The target was a bacterial hemerythrin-like domain-containing protein, or possibly one domain of it. Its site was a largely helical surface, rich in histidine and arginine, next to the N-terminal loop.

Target sequence: MRHPSLILLSHDHHHGLALALRCRKQALGRIKPMGVQGLEERAKEVREFFANNLERHFQAEEEILFPLIRSYAAESHPVIEDLLKEHQRIRREMARLEEKASLAKILFDLGDLLERHIRREERELFPLFEKYAAPAEAEKIKEEVEKILAGRNPKSKI

The starting binder was a 65-residue minibinder: MKTKKEKEDEKEIKKKKKEVISIIKKMKKENGSVSDKEMDAVASKIFYDVPADPYYEVEIEVDKL

Computed backbone of the complex, before any changes:
Amino acid sequence: MRHPSLILLSHDHHHGLALALRCRKQALGRIKPMGVQGLEERAKEVREFFANNLERHFQAEEEILFPLIRSYAAESHPVIEDLLKEHQRIRREMARLEEKASLAKILFDLGDLLERHIRREERELFPLFEKYAAPAEAEKIKEEVEKILAGRNPKSKI
Amino acid sequence: MKTKKEKEDEKEIKKKKKEVISIIKKMKKENGSVSDKEMDAVASKIFYDVPADPYYEVEIEVDKL
Repeated sequence: MRHPSLILLSHDHHHGLALALRCRKQALGRIKPMGVQGLEERAKEVREFFANNLERHFQAEEEILFPLIRSYAAESHPVIEDLLKEHQRIRREMARLEEKASLAKILFDLGDLLERHIRREERELFPLFEKYAAPAEAEKIKEEVEKILAGRNPKSKI
Repeated sequence: MKTKKEKEDEKEIKKKKKEVISIIKKMKKENGSVSDKEMDAVASKIFYDVPADPYYEVEIEVDKL
């Protein structure tokens, strides 16, 4: 079962995997509404998920979780490097959702990227935290992650 | 090699997957369809502490219905 400090991040992953599948289905014309209307509705859903969930999710990973896991295990370094590049790519893809002529391809590729990204975190990275985190440190990390996900970043005020 | 805890977790995850699929099947039968939001609500409650991969497998199975 997933460690309590990771549960809220893993909930974003549940929704993200479901969204990634819908993006690929939409791009292939396998989910209604079809055509341009369906593509634009899916793009809106992606932008909302990014704004409501992924922005703070990425922040919590980049500021709290990834630095900690990196300190635990050298084998995490190449994985974290790739995941950080994928965060940047996902951020860049948000602007491309306005490109109507390529929208089906953009949604398909983004759905593929998001699925692969989430699966690496769930399968390769989160287990390293669960193996190595000391109980007191895990509780502190839980608090910091939950604070960021709730939108209370002290350094972002004012 | 899997530990005793890992084997117990796998059994519990399998049970939770069957429960979610059963609920979604019932909702489809009674209402004709299940929205993505309705499915997410059911799965999120039952899968509260389950890794994201088992949830994605349920989504694929439900899609075949």

All complexes were modeled, and the binding outcomes drawn from them are predictions, not measurements.

At the start, binder helix 1 touched target M1, and helix 2 reached target R22. The following loop ran past target R2, I7 and H11, and helix 3 lay across target H14, L17, A18 and L21, near E115, R119, E122 and R123. Each mutant was built on the current lead, initially the starting design, and compared with it.

D9Y/P51Y/Y56Q was predicted to bind more weakly and was dropped. In the starting binder, D9 had hydrogen-bonded to the backbone of target M1, and P51 had rested against target R2. Binder Y56 had covered target L17 and L21 and hydrogen-bonded to R24 and E115. The mutant could not be placed reliably, so the cause remained open.

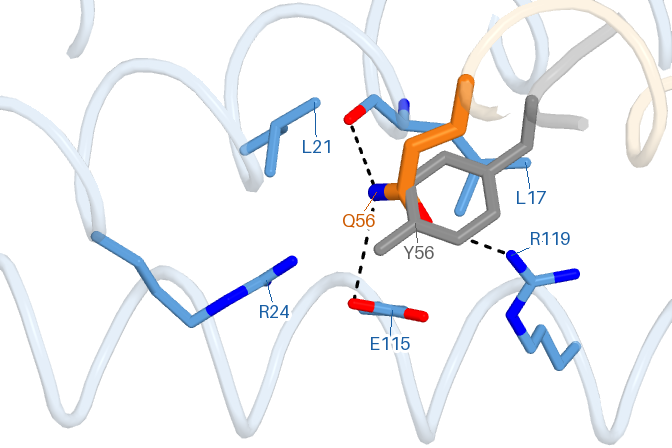
Y56Q near target L17, L21, R24 and E115, with the old side chain gray, the new one orange and target residues blue. Only one of the repeated predictions is pictured each time, with dashes for its possible hydrogen bonds; the discussion ignores those that don't recur across predictions.

D49E/Y56F was predicted to bind more tightly and became the current lead. Binder E49 kept the main-chain hydrogen bond to target R2 but no longer touched M1, which binder E12 now met. Lacking the hydroxyl, binder F56 gave up the bonds to target R24 and E115 and lay on L17, A18 and L21. A nonpolar ring plausibly suited that patch, although neither change was tested alone.

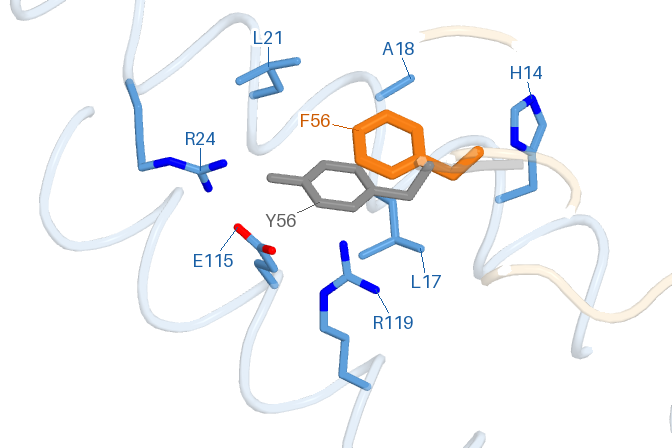
Y56F with target L17, A18, L21, R24 and E115.

V50I/F56V was expected to be a weaker binder and was not kept. Binder I50 touched target M1 as valine had, but V56 left the nonpolar patch and only grazed target E115 and R119. Valine was probably too short to replace the ring. New contacts from helix 2 did not make up the difference.

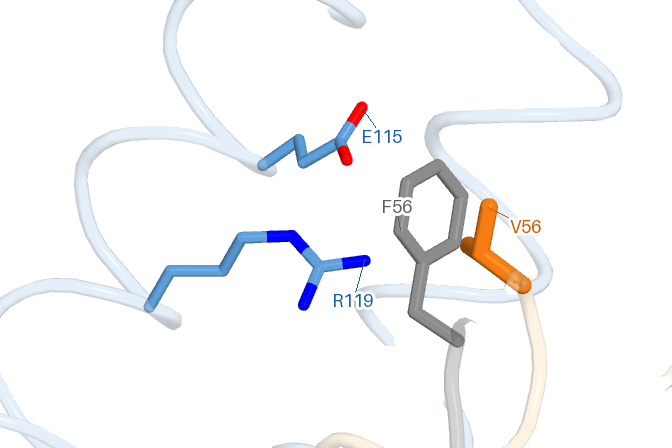
F56V near target E115 and R119, with the old binder laid onto the new pose.

E12F/P51I/D53E was predicted to bind much more weakly, leaving the current lead in place. Binder E12 and P51 had touched target M1 and R2, respectively, and D53 had formed salt bridges with target R119 and R123. No reliable pose emerged. Proline restricts the backbone, so its removal may have loosened the loop.

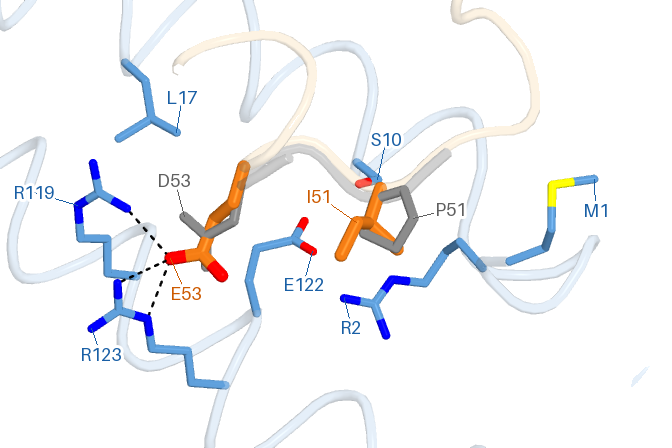
D53E and P51I near target M1, R2, R119 and R123.

E49L/P51A was predicted to be very harmful and was discarded. Both changes fell in the binder loop that had held target R2, and the model again found no dependable placement. As in the earlier mutants without a clear pose, P51 had been replaced, which suggested that the proline mattered without proving it.

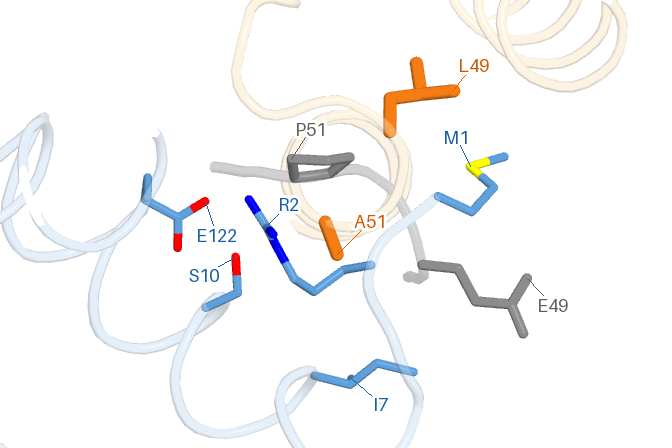
P51A and E49L near target M1, R2 and I7, with the mutant laid onto the earlier design's pose.

E12S/F56L was predicted to bind more weakly and was set aside. The short binder S12 hardly reached target M1. Binder L56 touched target L21 and R119 but not L17 or A18, suggesting that leucine covered the patch less well than a flat ring.

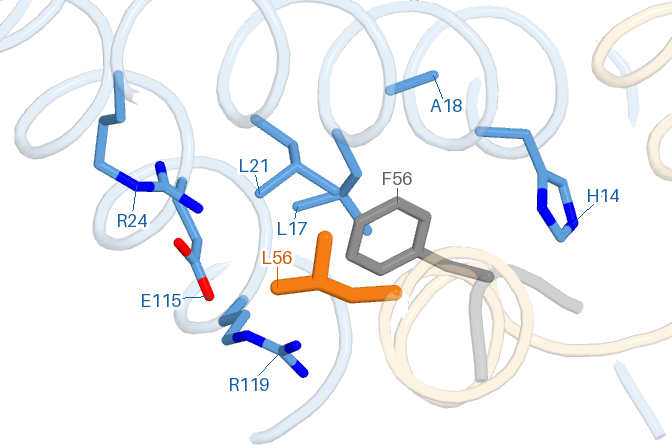
F56L with target L17, A18, L21 and R119.

I13V/D63G was expected to be a weaker binder, so the current lead stood. Shortening binder I13 left little contact with target M1, and G63 lost the aspartate's faint contact with target K25. Glycine may also have destabilized helix 3.

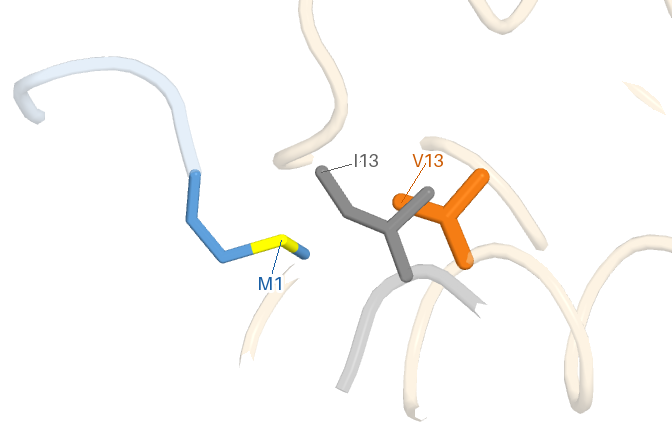
I13V beside target M1.

K37Y/D40E/E59L was predicted to bind much more tightly and became the current lead. Binder K37 and D40 had made no lasting contact with the target. Now Y37 lay against target R22 and E45 and hydrogen-bonded to R42 and E45. The longer E40 hydrogen-bonded to target H15, touched A18 and formed a salt bridge with R22.

In helix 3, binder L59 traded a hydrogen bond to target H14 for packing against A18 and L21. Binder I60 also met L21 as F56 moved off it, and binder D36 paired with target K25. The gain probably came from a better-anchored helix 2 and nonpolar cover for target L21, but the shares could not be separated.

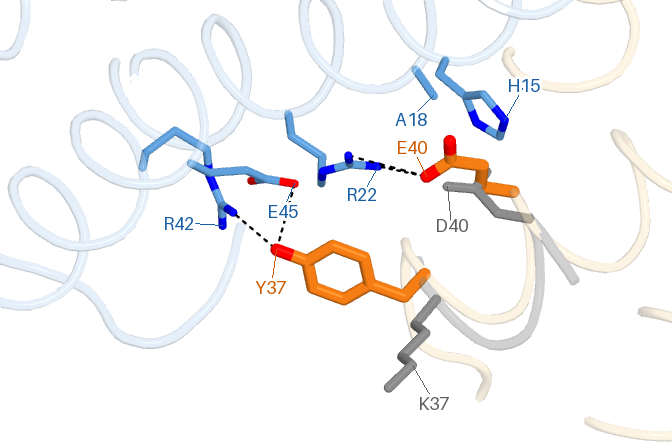
D40E and K37Y with target H15, A18, R22, R42 and E45, with the old binder laid onto the new pose.

Y48F/Y55G was predicted to be harmful and was rejected. Binder F48 kept the tyrosine's contacts with target I7 and H11, whereas G55 had almost none of the ring's contact with target H14. Binder I13 and K16 also left target M1. The missing ring, or glycine's poor fit in a helix, was the likelier cause.

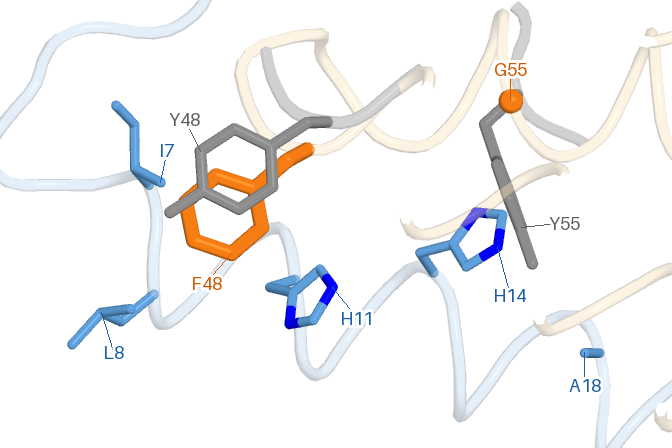
Y48F and Y55G near target I7, H11 and H14.

D9Y/E40H was predicted to bind more weakly and was dropped. Binder Y9 still touched target M1 but lost the hydrogen bond to its backbone, and binder I13 and K16 slipped off M1. Binder H40 kept target H15 and A18 but lost R22. Either site could have accounted for the decline.

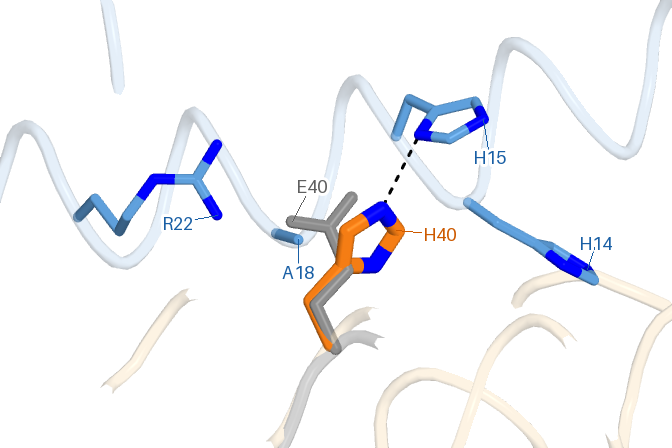
E40H with target H15, A18 and R22.

K7L/Y55F was predicted to be harmless but offered no gain and was not adopted. Binder position 7 stayed clear of the target, and F55 rested on target H14 as tyrosine had, implying that the hydroxyl was dispensable.

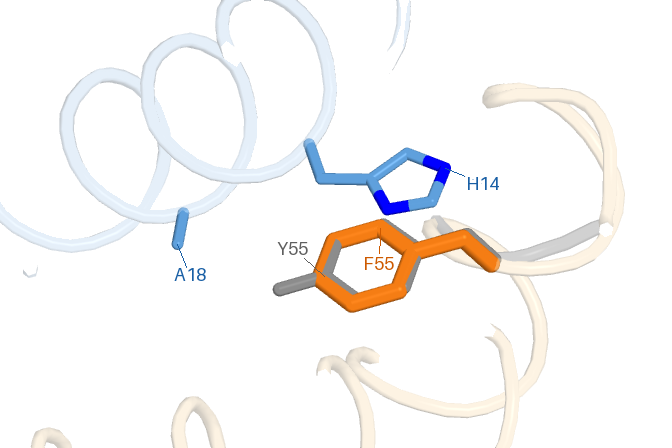
Y55F beside target H14 and A18.

Y37S/A52H/F56I was expected to be a weaker binder and was not kept. Binder S37 lost the bonds to target R42 and E45 and only brushed R22. Binder H52 added contacts with target R119 and R123 but lacked alanine's main-chain hydrogen bond to E122. Binder I56 kept target L17 and lost E115. Removing the rings probably cost more than the histidine supplied.

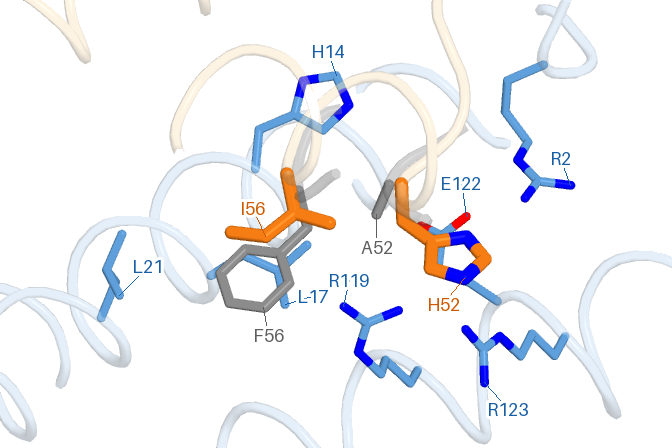
A52H and F56I near target L17, R119, E122 and R123.

M39I/Y55F was predicted to bind about as tightly as the current lead, which stayed. Neither residue at binder position 39 engaged the target steadily, and F55 again preserved the contact with target H14.

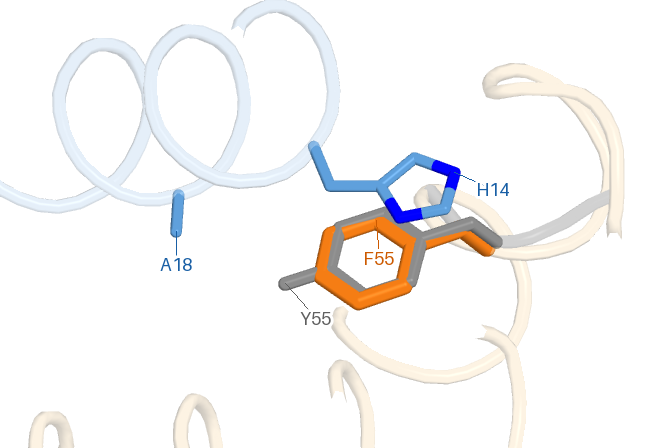
Y55F with target H14 and A18.

E40Q/E49Q was predicted to be harmless, though not helpful enough to keep. Binder Q40 lost the bond to target H15, but it still touched A18 and replaced the salt bridge to R22 with a hydrogen bond. Binder Q49 kept the main-chain bond to target R2. Neither negative charge seemed essential.

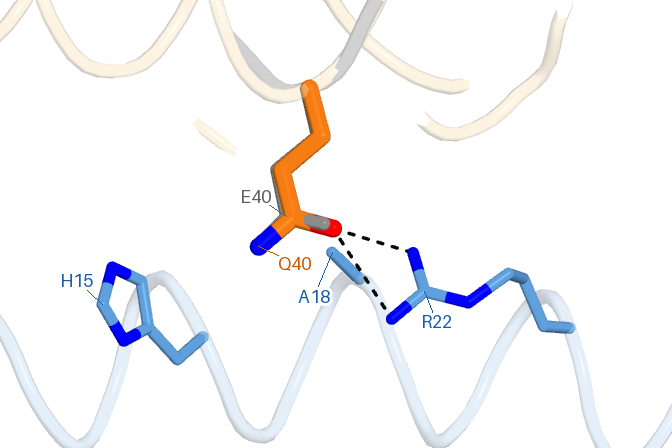
E40Q near target H15, A18 and R22.

E40N/F47T/F56R was predicted to bind far more weakly and was discarded. The shorter binder N40 kept target A18 but lost H15 and R22, while position 47 remained marginal at target H14. Binder R56 left target L17 and formed a salt bridge with E115, but sat close to the positive R119. Repulsion and lost reach probably both contributed.

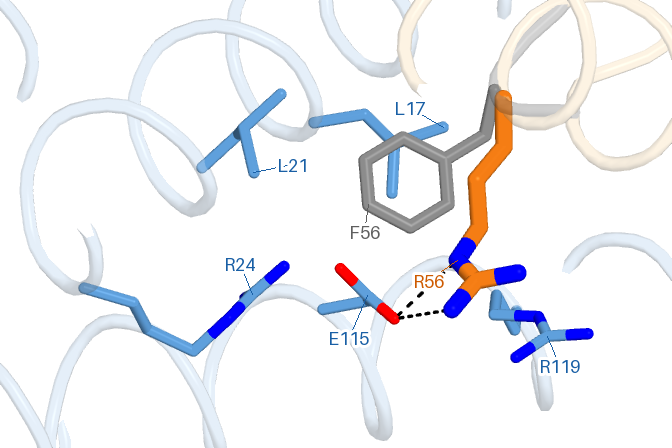
F56R among target L17, L21, E115 and R119.

Y37L/E49V was expected to be an equally strong binder and was not carried forward. Binder L37 retained target R22 but lost R42 and E45. Binder V49 kept the main-chain bond to target R2 and added packing against M1 and I7. Either the tyrosine's hydrogen bonds mattered little or the valine offset their loss.

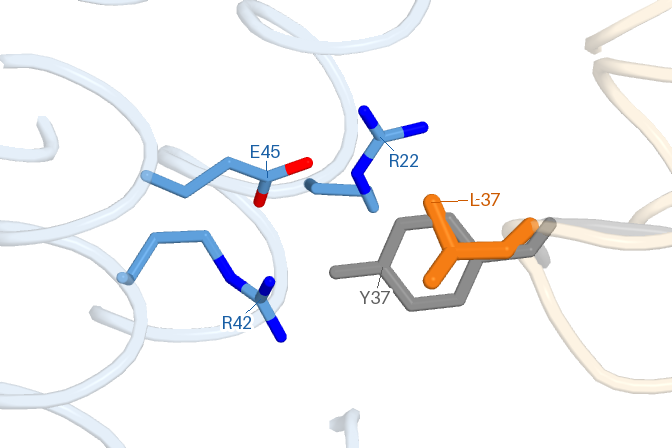
Y37L near target R22, R42 and E45.

F47T/D53I/F56Y was predicted to be neutral, and the current lead was retained. Binder T47, like phenylalanine, only skimmed target H14. Binder I53 exchanged the salt bridges to target R119 and R123 for packing against R119 and E122. Binder Y56 regained target L21 and its hydrogen bonds to R24 and E115, which may have compensated.

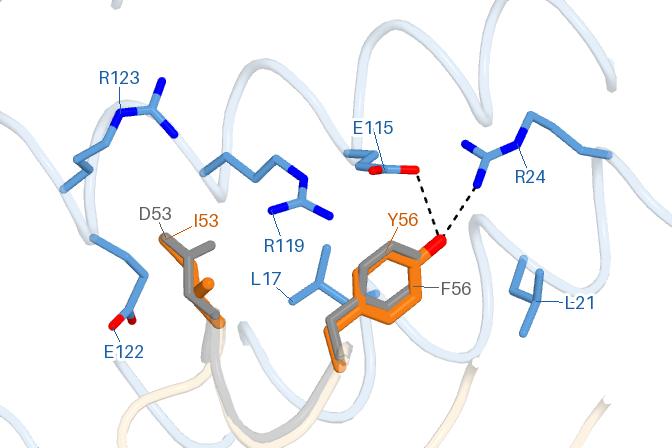
F56Y and D53I with target L21, R24, E115, R119, E122 and R123.

E40Q/E49F was predicted to bind about as tightly and was not adopted. Binder Q40 again held target A18 and R22 without H15. Even the bulky F49 preserved the bond to target R2, as expected for a contact made through the main chain.

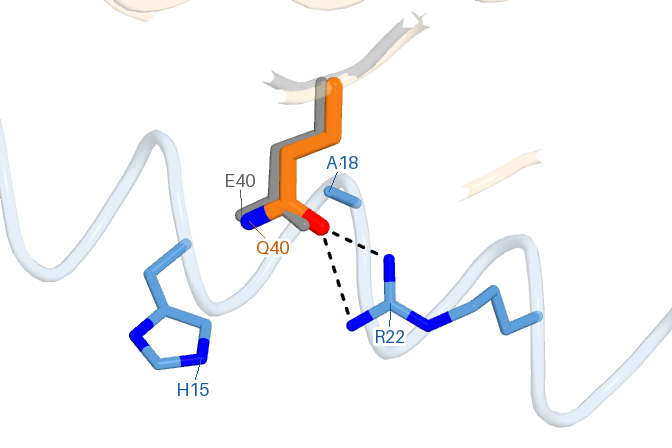
E40Q beside target H15, A18 and R22.

The best design overall was K37Y/D40E/D49E/Y56F/E59L. It had a confidently modeled interface and was predicted to bind much more tightly than the starting binder.

Final sequence: MKTKKEKEDEKEIKKKKKEVISIIKKMKKENGSVSDYEMEAVASKIFYEVPADPYFEVLIEVDKL

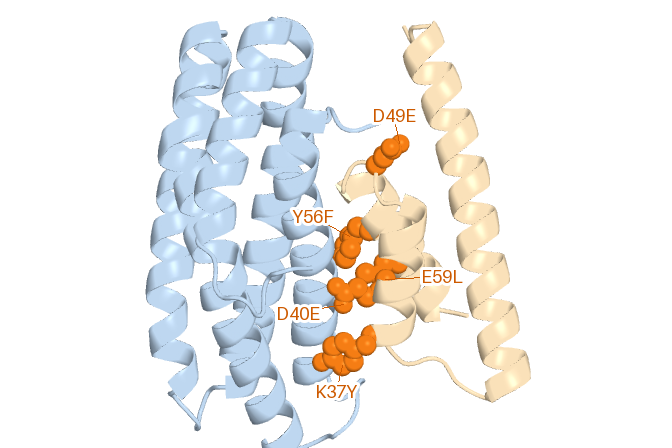
The final complex, with the target pale blue, the binder pale orange and side chains that differ from the start as orange spheres.

The predictions favored a binder that covered the target's nonpolar L17, A18 and L21 patch, with phenylalanine or tyrosine at position 56 and leucine at 59. They also favored a ring at binder position 55 against target H14. In helix 2, target R22 appeared to want a large side chain at binder position 37, tyrosine or leucine, and one long and polar enough to bond with it at 40, glutamate or glutamine.

At the target's N-terminus, the favored designs kept binder P51 against R2, and D9, E12 and I13 around M1. Binder position 49 worked through its backbone and accepted varied side chains. Binder A52 bonded to target E122 through its backbone, and D53 paired with R119 and R123, though isoleucine was tolerated there alongside Y56.

The predictions argued against replacing binder P51, putting glycine in helix 3, shortening position 40, or using non-aromatic residues at 56, especially arginine beside target R119. Because every mutant combined changes, each of these preferences remained an inference.